The target was a carboxyltransferase domain-containing protein from Burkholderiales.

Here is its sequence: MNAPAVPRLHALGDAALLCELPPPATLAAQQRIWALAREAGAWPDVQEVLPGMNNLTLLFDPQQVDAGELELRVL

And here is the starting antibody Fv, with VH and VL each numbered sequentially: VH: QVQLQQSGAELARPGASVKLSCKASGYDLIRIEFQWLKQRPGQGLEWIGAIILFTGKTKFTQKFKDKATLTADKSSTTAYMQLSSLASEDSAVYYCARTDITDYEFEYWGQGTTLTVSS VL: QAVVTQESALTTSPGETVTLTCRSSTGAVTTKNYANWVQEKPDHLFTGLIGGTSNRLPGVPARFSGSLIGDKAALIITGAQTEDEAIYFCALRVNKLWVFGGGTKLTVL

Modelled complex:
């Protein structure tokens, strides 16, 4: 019951994944976004990592990885 | 300790089907992908396909897409491969391996299941 | 339809450095291929050594390393041991599918 907030994940077409944490935006939530951005930036099949306030967008090559696989990595 | 336990040896007739199993233990269930491989005597490994435990999504090499069917049971962390329309060229040792979809590392391997197809 | 090619056999001696290579028919091997190296020892004992091109898997001796050399993935055994006599398979991820090489038989004399 007291599990950490689960990100909401949205496929944006076939080549982008938006990851949002639920409001409110807290320092802890933003630190989690920045940590994920650093990790995902090292994934060879991710082309670009776009952190925002309380969210993260991953751009990827759909010939190299499926959005569903990236969703499981984020969770 | 992570281990993969495969089902026992199989003897089958041409035209039959068999179902092989691969049970994982000690796993984080969300990101497990089971890999299936074939090794004929004196030959190298041939990748058949994979299944993601959590989603049930499968992938296959073109050669095996009409030969193999992959399923998985989350409650027992067990993957299954059914081989249909068996022929002599299906005689081989079949391996499962486990990867994590985050890193795609072939860290854990089963002991193999020998299939003999004879008339 | 990708083909992964490895040396069929190599011979080395204890203490020597030996390099095994892994080439793809589709072009240069990059980190996007997630190169893996797997060891097969007698009695069908398979052990993962390297994944993600260069990541040594847990419990694997430090003498094993992975890299890209030119257009190929490479497994480097620095200071080969007699127990390293085995067959070594390379696997490359190509368009979301895996392709295994034919394996390199390493003899340590």
């Amino acid at each position: 019951m007291n599990a950490p907030a689960v990100p909401r994940l949205h496929a944006l077409g076939d080549a982008a994944l938006l990851c949002e944490l639920p409001p409110p935006a807290t320092l802890a939530a933003q630190q989690r976004i920045w940590a994920l951005a650093r990790e995902a930036g090292a994934w060879p099949d991710v082309q670009e990592v776009l952190p925002g306030m309380n969210n993260l967008t991953l751009l990827f090559d759909p010939q190299q990885v499926d959005a569903g696989e990236l969703e499981l990595r984020v969770l | 300790q992570v281990q993969l336990q495969q089902s026992g040896a199989e003897l089958a007739r041409p035209g039959a089907s068999v179902k092989l199993s691969c049970k994982a233990s000690g796993y984080d269930l969300i990101r497990i992908e089971f890999q299936w491989l074939k090794q004929r005597p004196g030959q190298g490994l041939e990748w058949i396909g994979a299944i993601i435990l959590f989603t049930g999504k499968t992938k296959f090499t073109q050669k095996f897409k009409d030969k193999a069917t992959l399923t998985a049971d989350k409650s027992s962390t067990t993957a299954y491969m059914q081989l249909s329309s068996l022929a002599s060229e299906d005689s081989a040792v079949y391996y499962c391996a486990r990867t994590d979809i985050t890193d795609y590392e072939f860290e854990y391997w089963g002991q193999g299941t020998t299939l003999t197809v004879s008339s | 339809q990708a083909v992964v090619t490895q040396e069929s056999a190599l011979t080395t001696s204890p203490g020597e450095t030996v390099t095994l290579t892994c080439r793809s028919s589709t072009g240069a091997v990059t980190t996007k291929n997630y190169a893996n190296w797997v060891q097969e020892k007698p009695d069908h004992l398979f052990t993962g050594l390297i994944g993600g091109t260069s990541n040594r898997l847990p419990g694997v001796p430090a003498r094993f390393s992975g890299s890209l050399i030119g257009d190929k993935a490479a497994l480097i055994i620095t200071g080969a041991q007699t127990e390293d006599e085995a067959i070594y398979f390379c696997a490359l991820r190509v368009n979301k599918l895996w392709v295994f090489g034919g394996g390199t038989k390493l003899t340590v004399l």

Every structure and binding outcome here came from computation rather than experiment.

The first mutant combined VH R31V/K59L with VL R93K, and with these substitutions included, the binder was predicted to underperform the starting design. VH R31 had hydrogen-bonded to the backbone of target L72 and L75, and VH K59 had formed a salt bridge with target E69. Their hydrophobic replacements made no lasting contact. VL K93 kept the arginine's bond to the backbone of target Q64, but paired with target D45 instead of E69. Taking positive partners away from E69 may have been part of the cost, and the starting design remained the current lead.

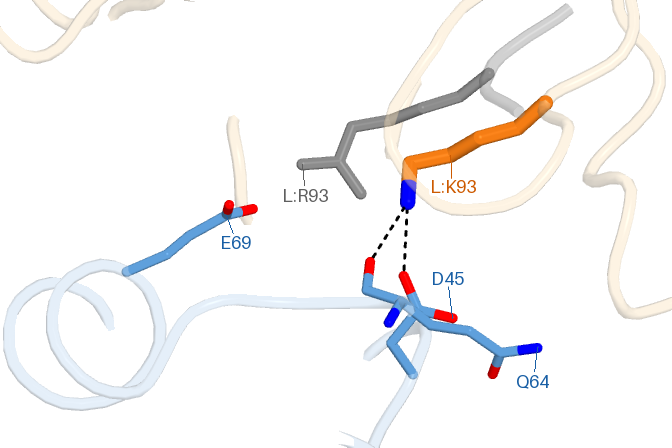
VL R93K near target D45, Q64 and E69, with the old side chain in gray, the new one in orange and target residues in blue. These views use one predicted model apiece and draw its polar contacts as dashes; some don't hold up in repeat predictions, and the text doesn't count them.

With VH I30P/Y104F and VL N95Y, predicted binding worsened. VH Y104 had hydrogen-bonded to E69 and R73 on a target helix, whereas phenylalanine, lacking the hydroxyl, only grazed target D45 and R73. That seemed the likeliest cause, since the other positions had made only glancing contact.

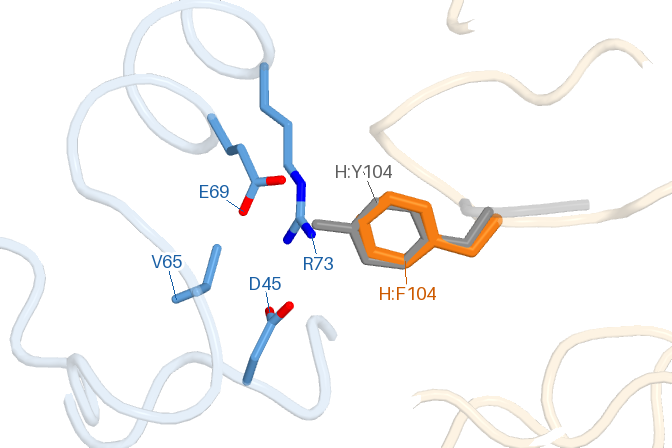
VH Y104F beside target D45, V65, E69 and R73.

Grafting VL Y34W/R93Y onto the current lead greatly loosened its predicted grip. VL Y34 had rested against target P44 and D45 and hydrogen-bonded to D45, while VL R93 had engaged target Q64 and E69. The mutant could not be placed reliably, so there were no new contacts to interpret.

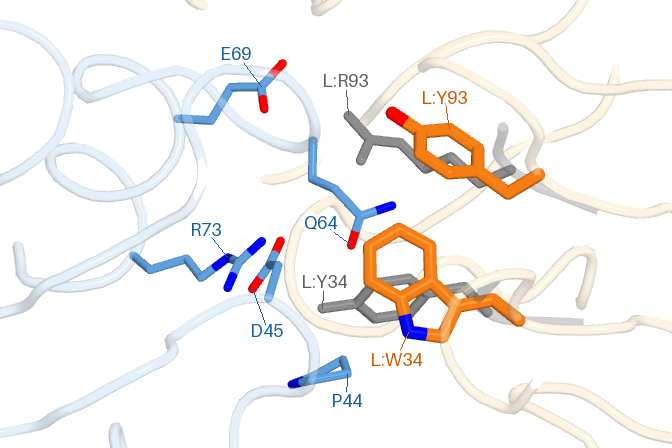
VL Y34W/R93Y with target P44, D45, Q64, E69 and R73.

In the presence of VH Y104H and VL N95K, modelled binding appeared sharply diminished. The shorter histidine lost the tyrosine's hydrogen bonds and merely brushed target D45 and E69. VL K95 stayed at the fringe, near target Q63 and Q64. This suggested that VH position 104 needed reach as well as polarity.

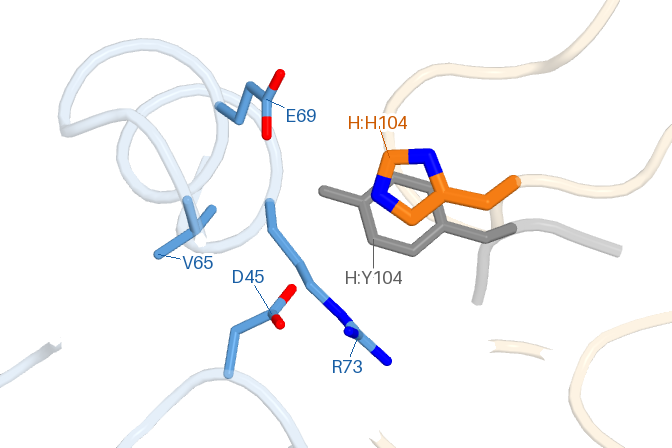
VH Y104H near target D45, V65, E69 and R73.

For VH R31F/T102S, the prediction was strongly unfavorable. VH F31 still lay against target L72, but a phenyl ring could not replace arginine's hydrogen bonds to the target backbone. VH S102 kept a faint contact with target R73 and lost the threonine's with W43, probably the smaller loss.

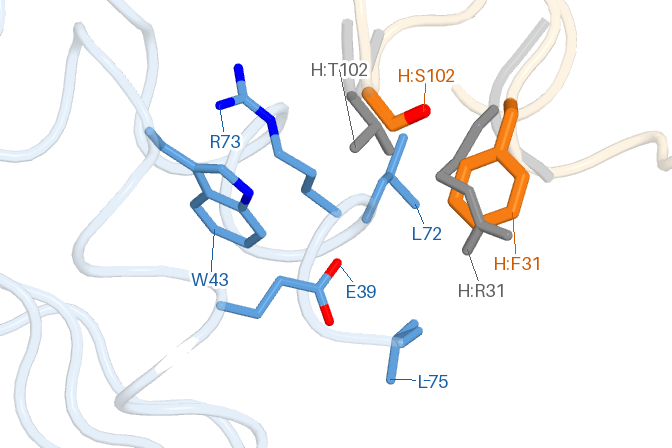
VH R31F/T102S with target W43, L72, R73 and L75.

As long as it carried VH E33R/I101Q/Y104I, the binder was expected to fall far behind the current lead. VH E33 had sat near target E69, so reversing its charge might have relieved repulsion. But the mutant also replaced VH I101, which nestled against target E69 and L72, and the hydrogen-bonding VH Y104. No trustworthy pose emerged, and the charge reversal could not be judged separately.

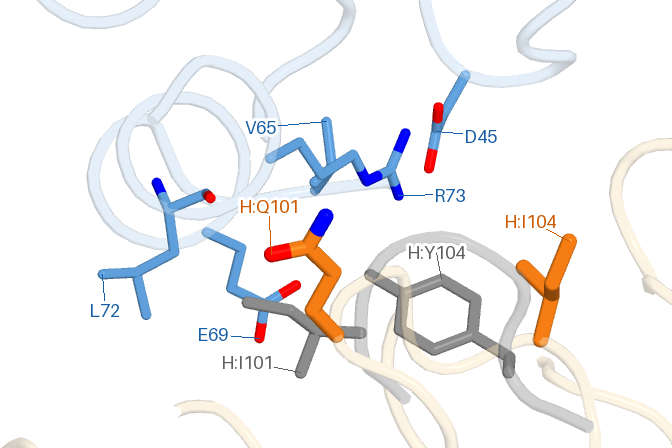
VH I101Q/Y104I, laid onto the earlier design's pose, with target D45, E69, L72 and R73.

Computed binding declined with VH I30V and VL K32Y. VH V30 skimmed target L72, as the isoleucine had. VL Y32 retained the lysine's packing against target P44 and Q64 and added D45. The contacts did not explain this decline.

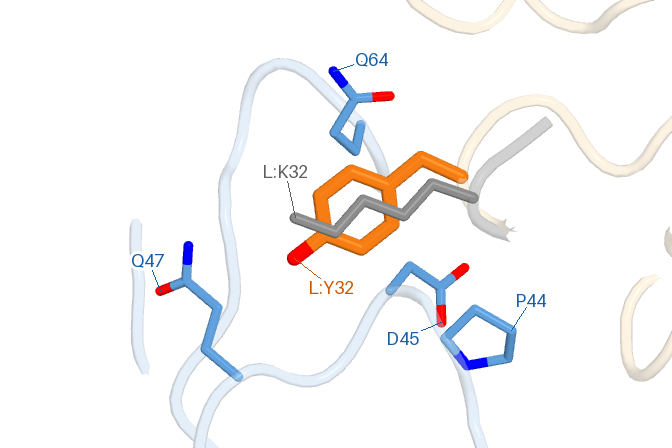
VL K32Y beside target P44, D45, Q47 and Q64.

Adding VH Y104R and VL R93Y/N95K to the current lead improved its predicted grip. Where the tyrosine had offered hydrogen bonds, VH R104 formed salt bridges with target D45 and E69, despite lying near the like charge of target R73. A long, positive side chain plausibly suited the gap between those acids. VL Y93 gave up the arginine's bonds to target Q64 and E69, and VL K95 remained peripheral. Elsewhere, VH R31 settled against target R73, and VH T102 against target W43. Each VL substitution had appeared in a losing mutant, which pointed toward VH R104 without isolating it. All three were carried forward in the new lead.

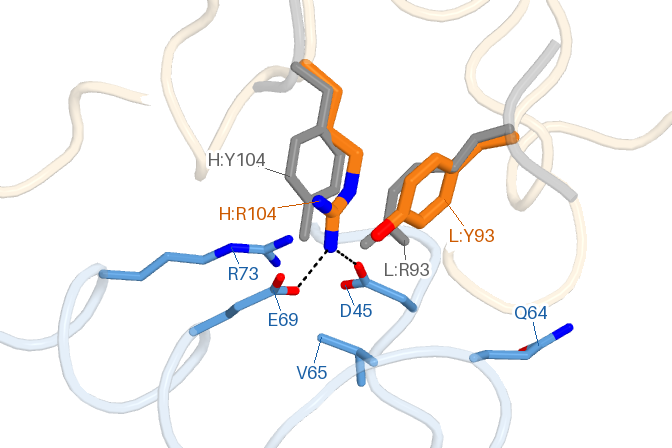
VH Y104R and VL R93Y with target D45, Q64, E69 and R73.

With VH I30R/R104M present, predicted binding appeared much weaker. Methionine offered length but no charge to pair with target D45 and E69, while the arginine replaced a residue that had scarcely reached target L72. The lost salt bridges were a reasonable suspect, though the pose was too uncertain to confirm that.

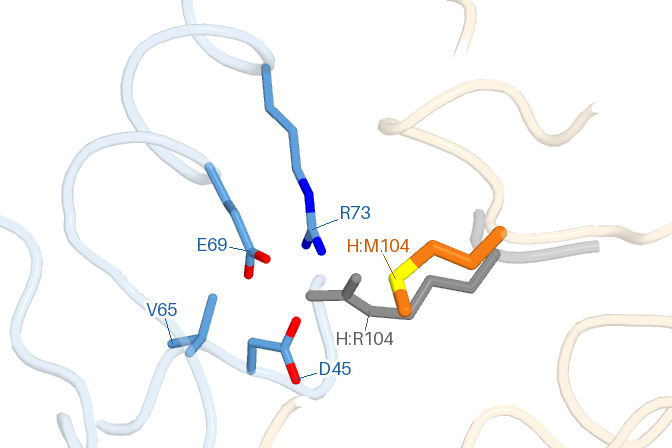
VH R104M near target D45, V65, E69 and R73.

The computed verdict on VH T102L with VL Y34W was strongly unfavorable. Both enlarged residues already in contact, VH T102 with target W43 and R73, and VL Y34 with target P44 and D45. Neither mutant containing VL W34 yielded a dependable pose. Perhaps the bulkier ring fitted poorly or the tyrosine hydroxyl was missed, but this substitution was never tried alone.

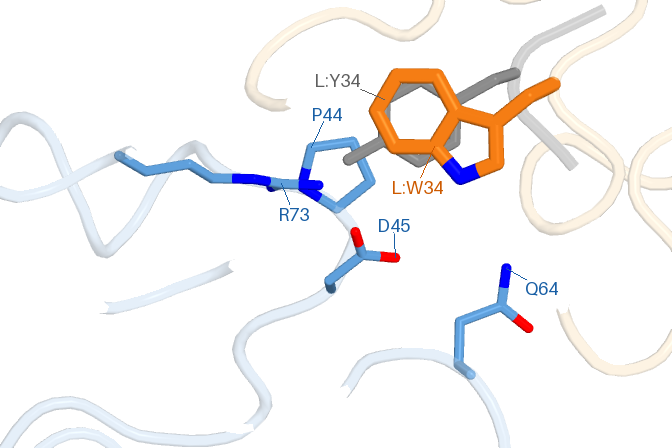
VL Y34W beside target P44, D45, Q64 and R73.

With VH R31Y/T55S/K57L included, the binder was predicted to trail the current lead by a wide margin. VH Y31 leaned on target L72 but lost the arginine's hydrogen bonds to the backbone of target L72, R73 and L75. The smaller VH S55 no longer reached target L72, and VH L57 gave up the lysine's salt bridge with target D66. Any of these losses could have contributed.

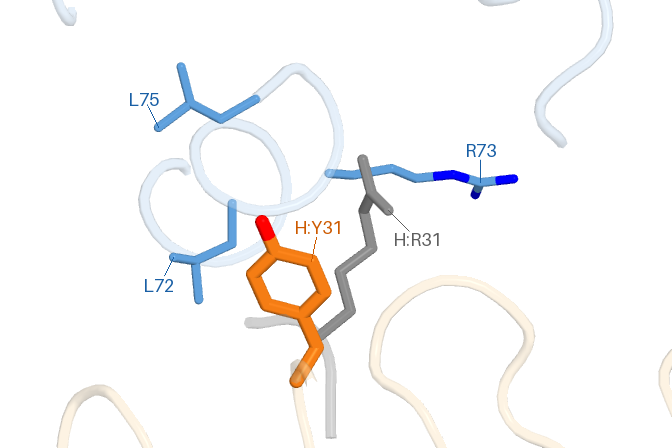
VH R31Y with target L72, R73 and L75.

Modelled binding dropped steeply with VH T102V/R104Y and VL K95G. VH V102 preserved the packing against target W43 and R73, and VL G95 remained marginal. The restored VH Y104 lay against target P44 and D45 and hydrogen-bonded to D45 and R73, but the salt bridges were gone. VH R31 also lost its bonds to the backbone of target L72 and R73. A neutral ring apparently could not stand in for the charge.

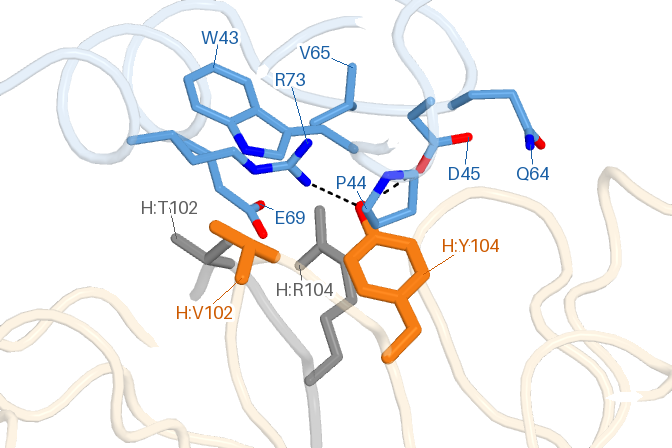
VH T102V/R104Y among target W43, P44, D45, E69 and R73.

Grafting VH I101V/D103T onto the current lead tightened its predicted grip. VH V101 kept the main-chain hydrogen bond to target R73, while its packing shifted from target E69 to L72. VH position 103 made no stable contact before or after, and VH R31 actually lost some contact with target R73 and L75. Removing a negative charge near an acidic target patch might have helped, but the contacts offered no clear explanation. Both substitutions were kept.

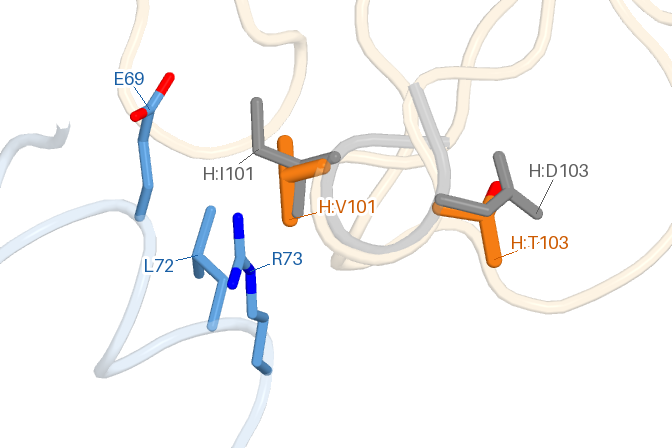
VH I101V/D103T near target E69, L72 and R73.

In the presence of VH L29S/L53P and VL T31A, computed binding appeared enhanced. Neither VH position held a contact with the target before or after, and VL A31 sat against target P44 just as the threonine had. The neighbors changed, however. VH R31 regained its packing against target R73 and its bond to the L75 backbone, and VH I52 picked up target L72 as VH V101 released it. The substitutions may therefore have acted indirectly, by adjusting the binder's loops. This mutant became the current lead.

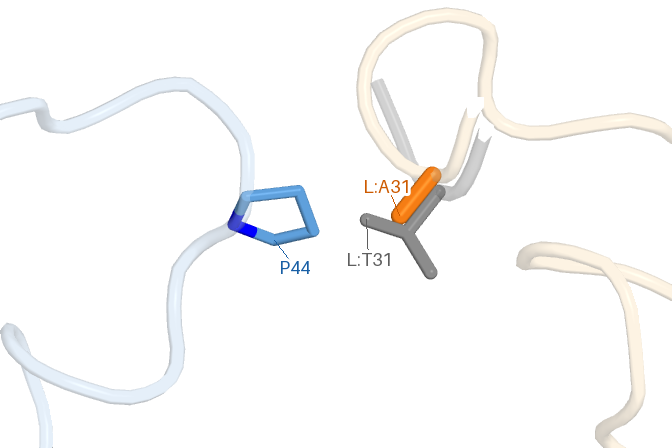
VL T31A beside target P44.

For VH V101M/R104L, the predicted effect was highly unfavorable. VH M101 kept the valine's contacts with target E69 and R73 and added L72, but VH L104 made no persistent contact in place of the salt bridges to target D45 and E69. VH R31 again lost bonds to the target backbone. The methionine's extra packing seemed a poor exchange for those polar interactions.

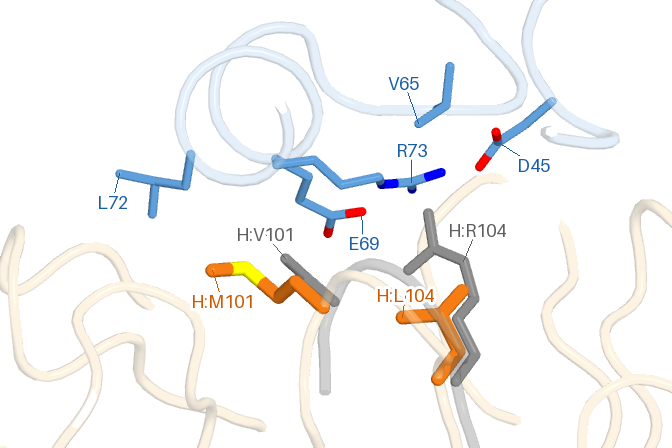
VH V101M/R104L with target D45, E69, L72 and R73.

With the reversions VH P53L and VL Y93R included, the binder was expected to track the current lead closely. VL R93 recovered its hydrogen bond to the target Q64 backbone and its salt bridge with target E69, while VH L53 stayed out of contact. Meanwhile, VH I52 lost its packing against target L72, and VL K96 its packing against target D66. Gains and losses may have cancelled, and neither reversion was kept.

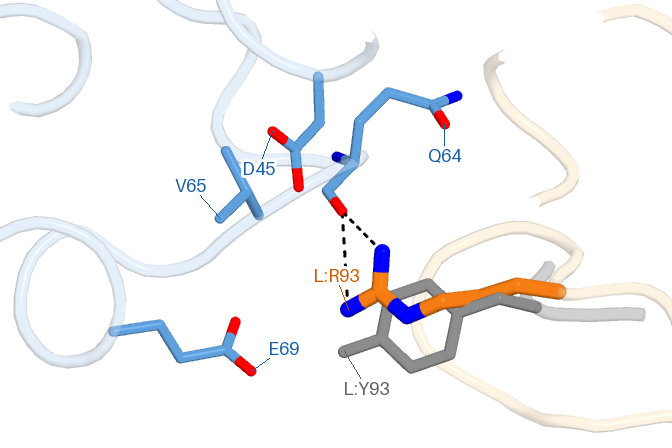
VL Y93R near target D45, Q64, V65 and E69.

The best design overall thus carried VH L29S/L53P/I101V/D103T/Y104R and VL T31A/R93Y/N95K. It was predicted to bind far better than the starting design, with a confidently modelled interface.

Here is its sequence: VH: QVQLQQSGAELARPGASVKLSCKASGYDSIRIEFQWLKQRPGQGLEWIGAIIPFTGKTKFTQKFKDKATLTADKSSTTAYMQLSSLASEDSAVYYCARTDVTTREFEYWGQGTTLTVSS VL: QAVVTQESALTTSPGETVTLTCRSSTGAVTAKNYANWVQEKPDHLFTGLIGGTSNRLPGVPARFSGSLIGDKAALIITGAQTEDEAIYFCALYVKKLWVFGGGTKLTVL

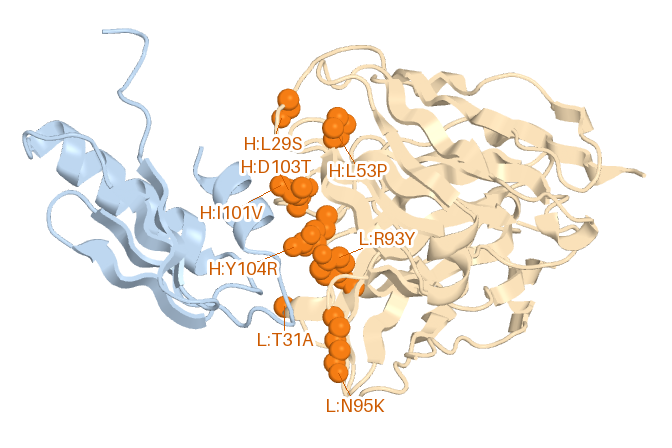
The whole final complex, with the target in pale blue, the binder in pale orange and the side chains that differ from the start as orange spheres.

So what did this target want from a binder? Above all, the predictions favored long, positive side chains in particular places: VH R104 between target D45 and E69, VH K59 beside target E69, VL K96 at target D66 and the loop preceding it, and VH R31 donating hydrogen bonds to the backbone of target L72, R73 and L75.

Around those, they favored close packing. VH I30, I52, F54 and T55 gathered around target L72, the compact VH V101 and T102 covered target E69, R73 and W43, and VL A31, K32 and Y34 met target P44, with the tyrosine also hydrogen-bonding to D45. Once VH R104 was present, VL position 93 appeared to accept either tyrosine or arginine.

The predictions disfavored mutants with a neutral residue in place of VH R104, valine or an aromatic ring in place of VH R31, or tryptophan in place of VL Y34. Because substitutions always came in groups, each of these preferences remained an inference, but the recurring warning was against trading well-placed salt bridges and hydrogen bonds at those positions for hydrophobic surface.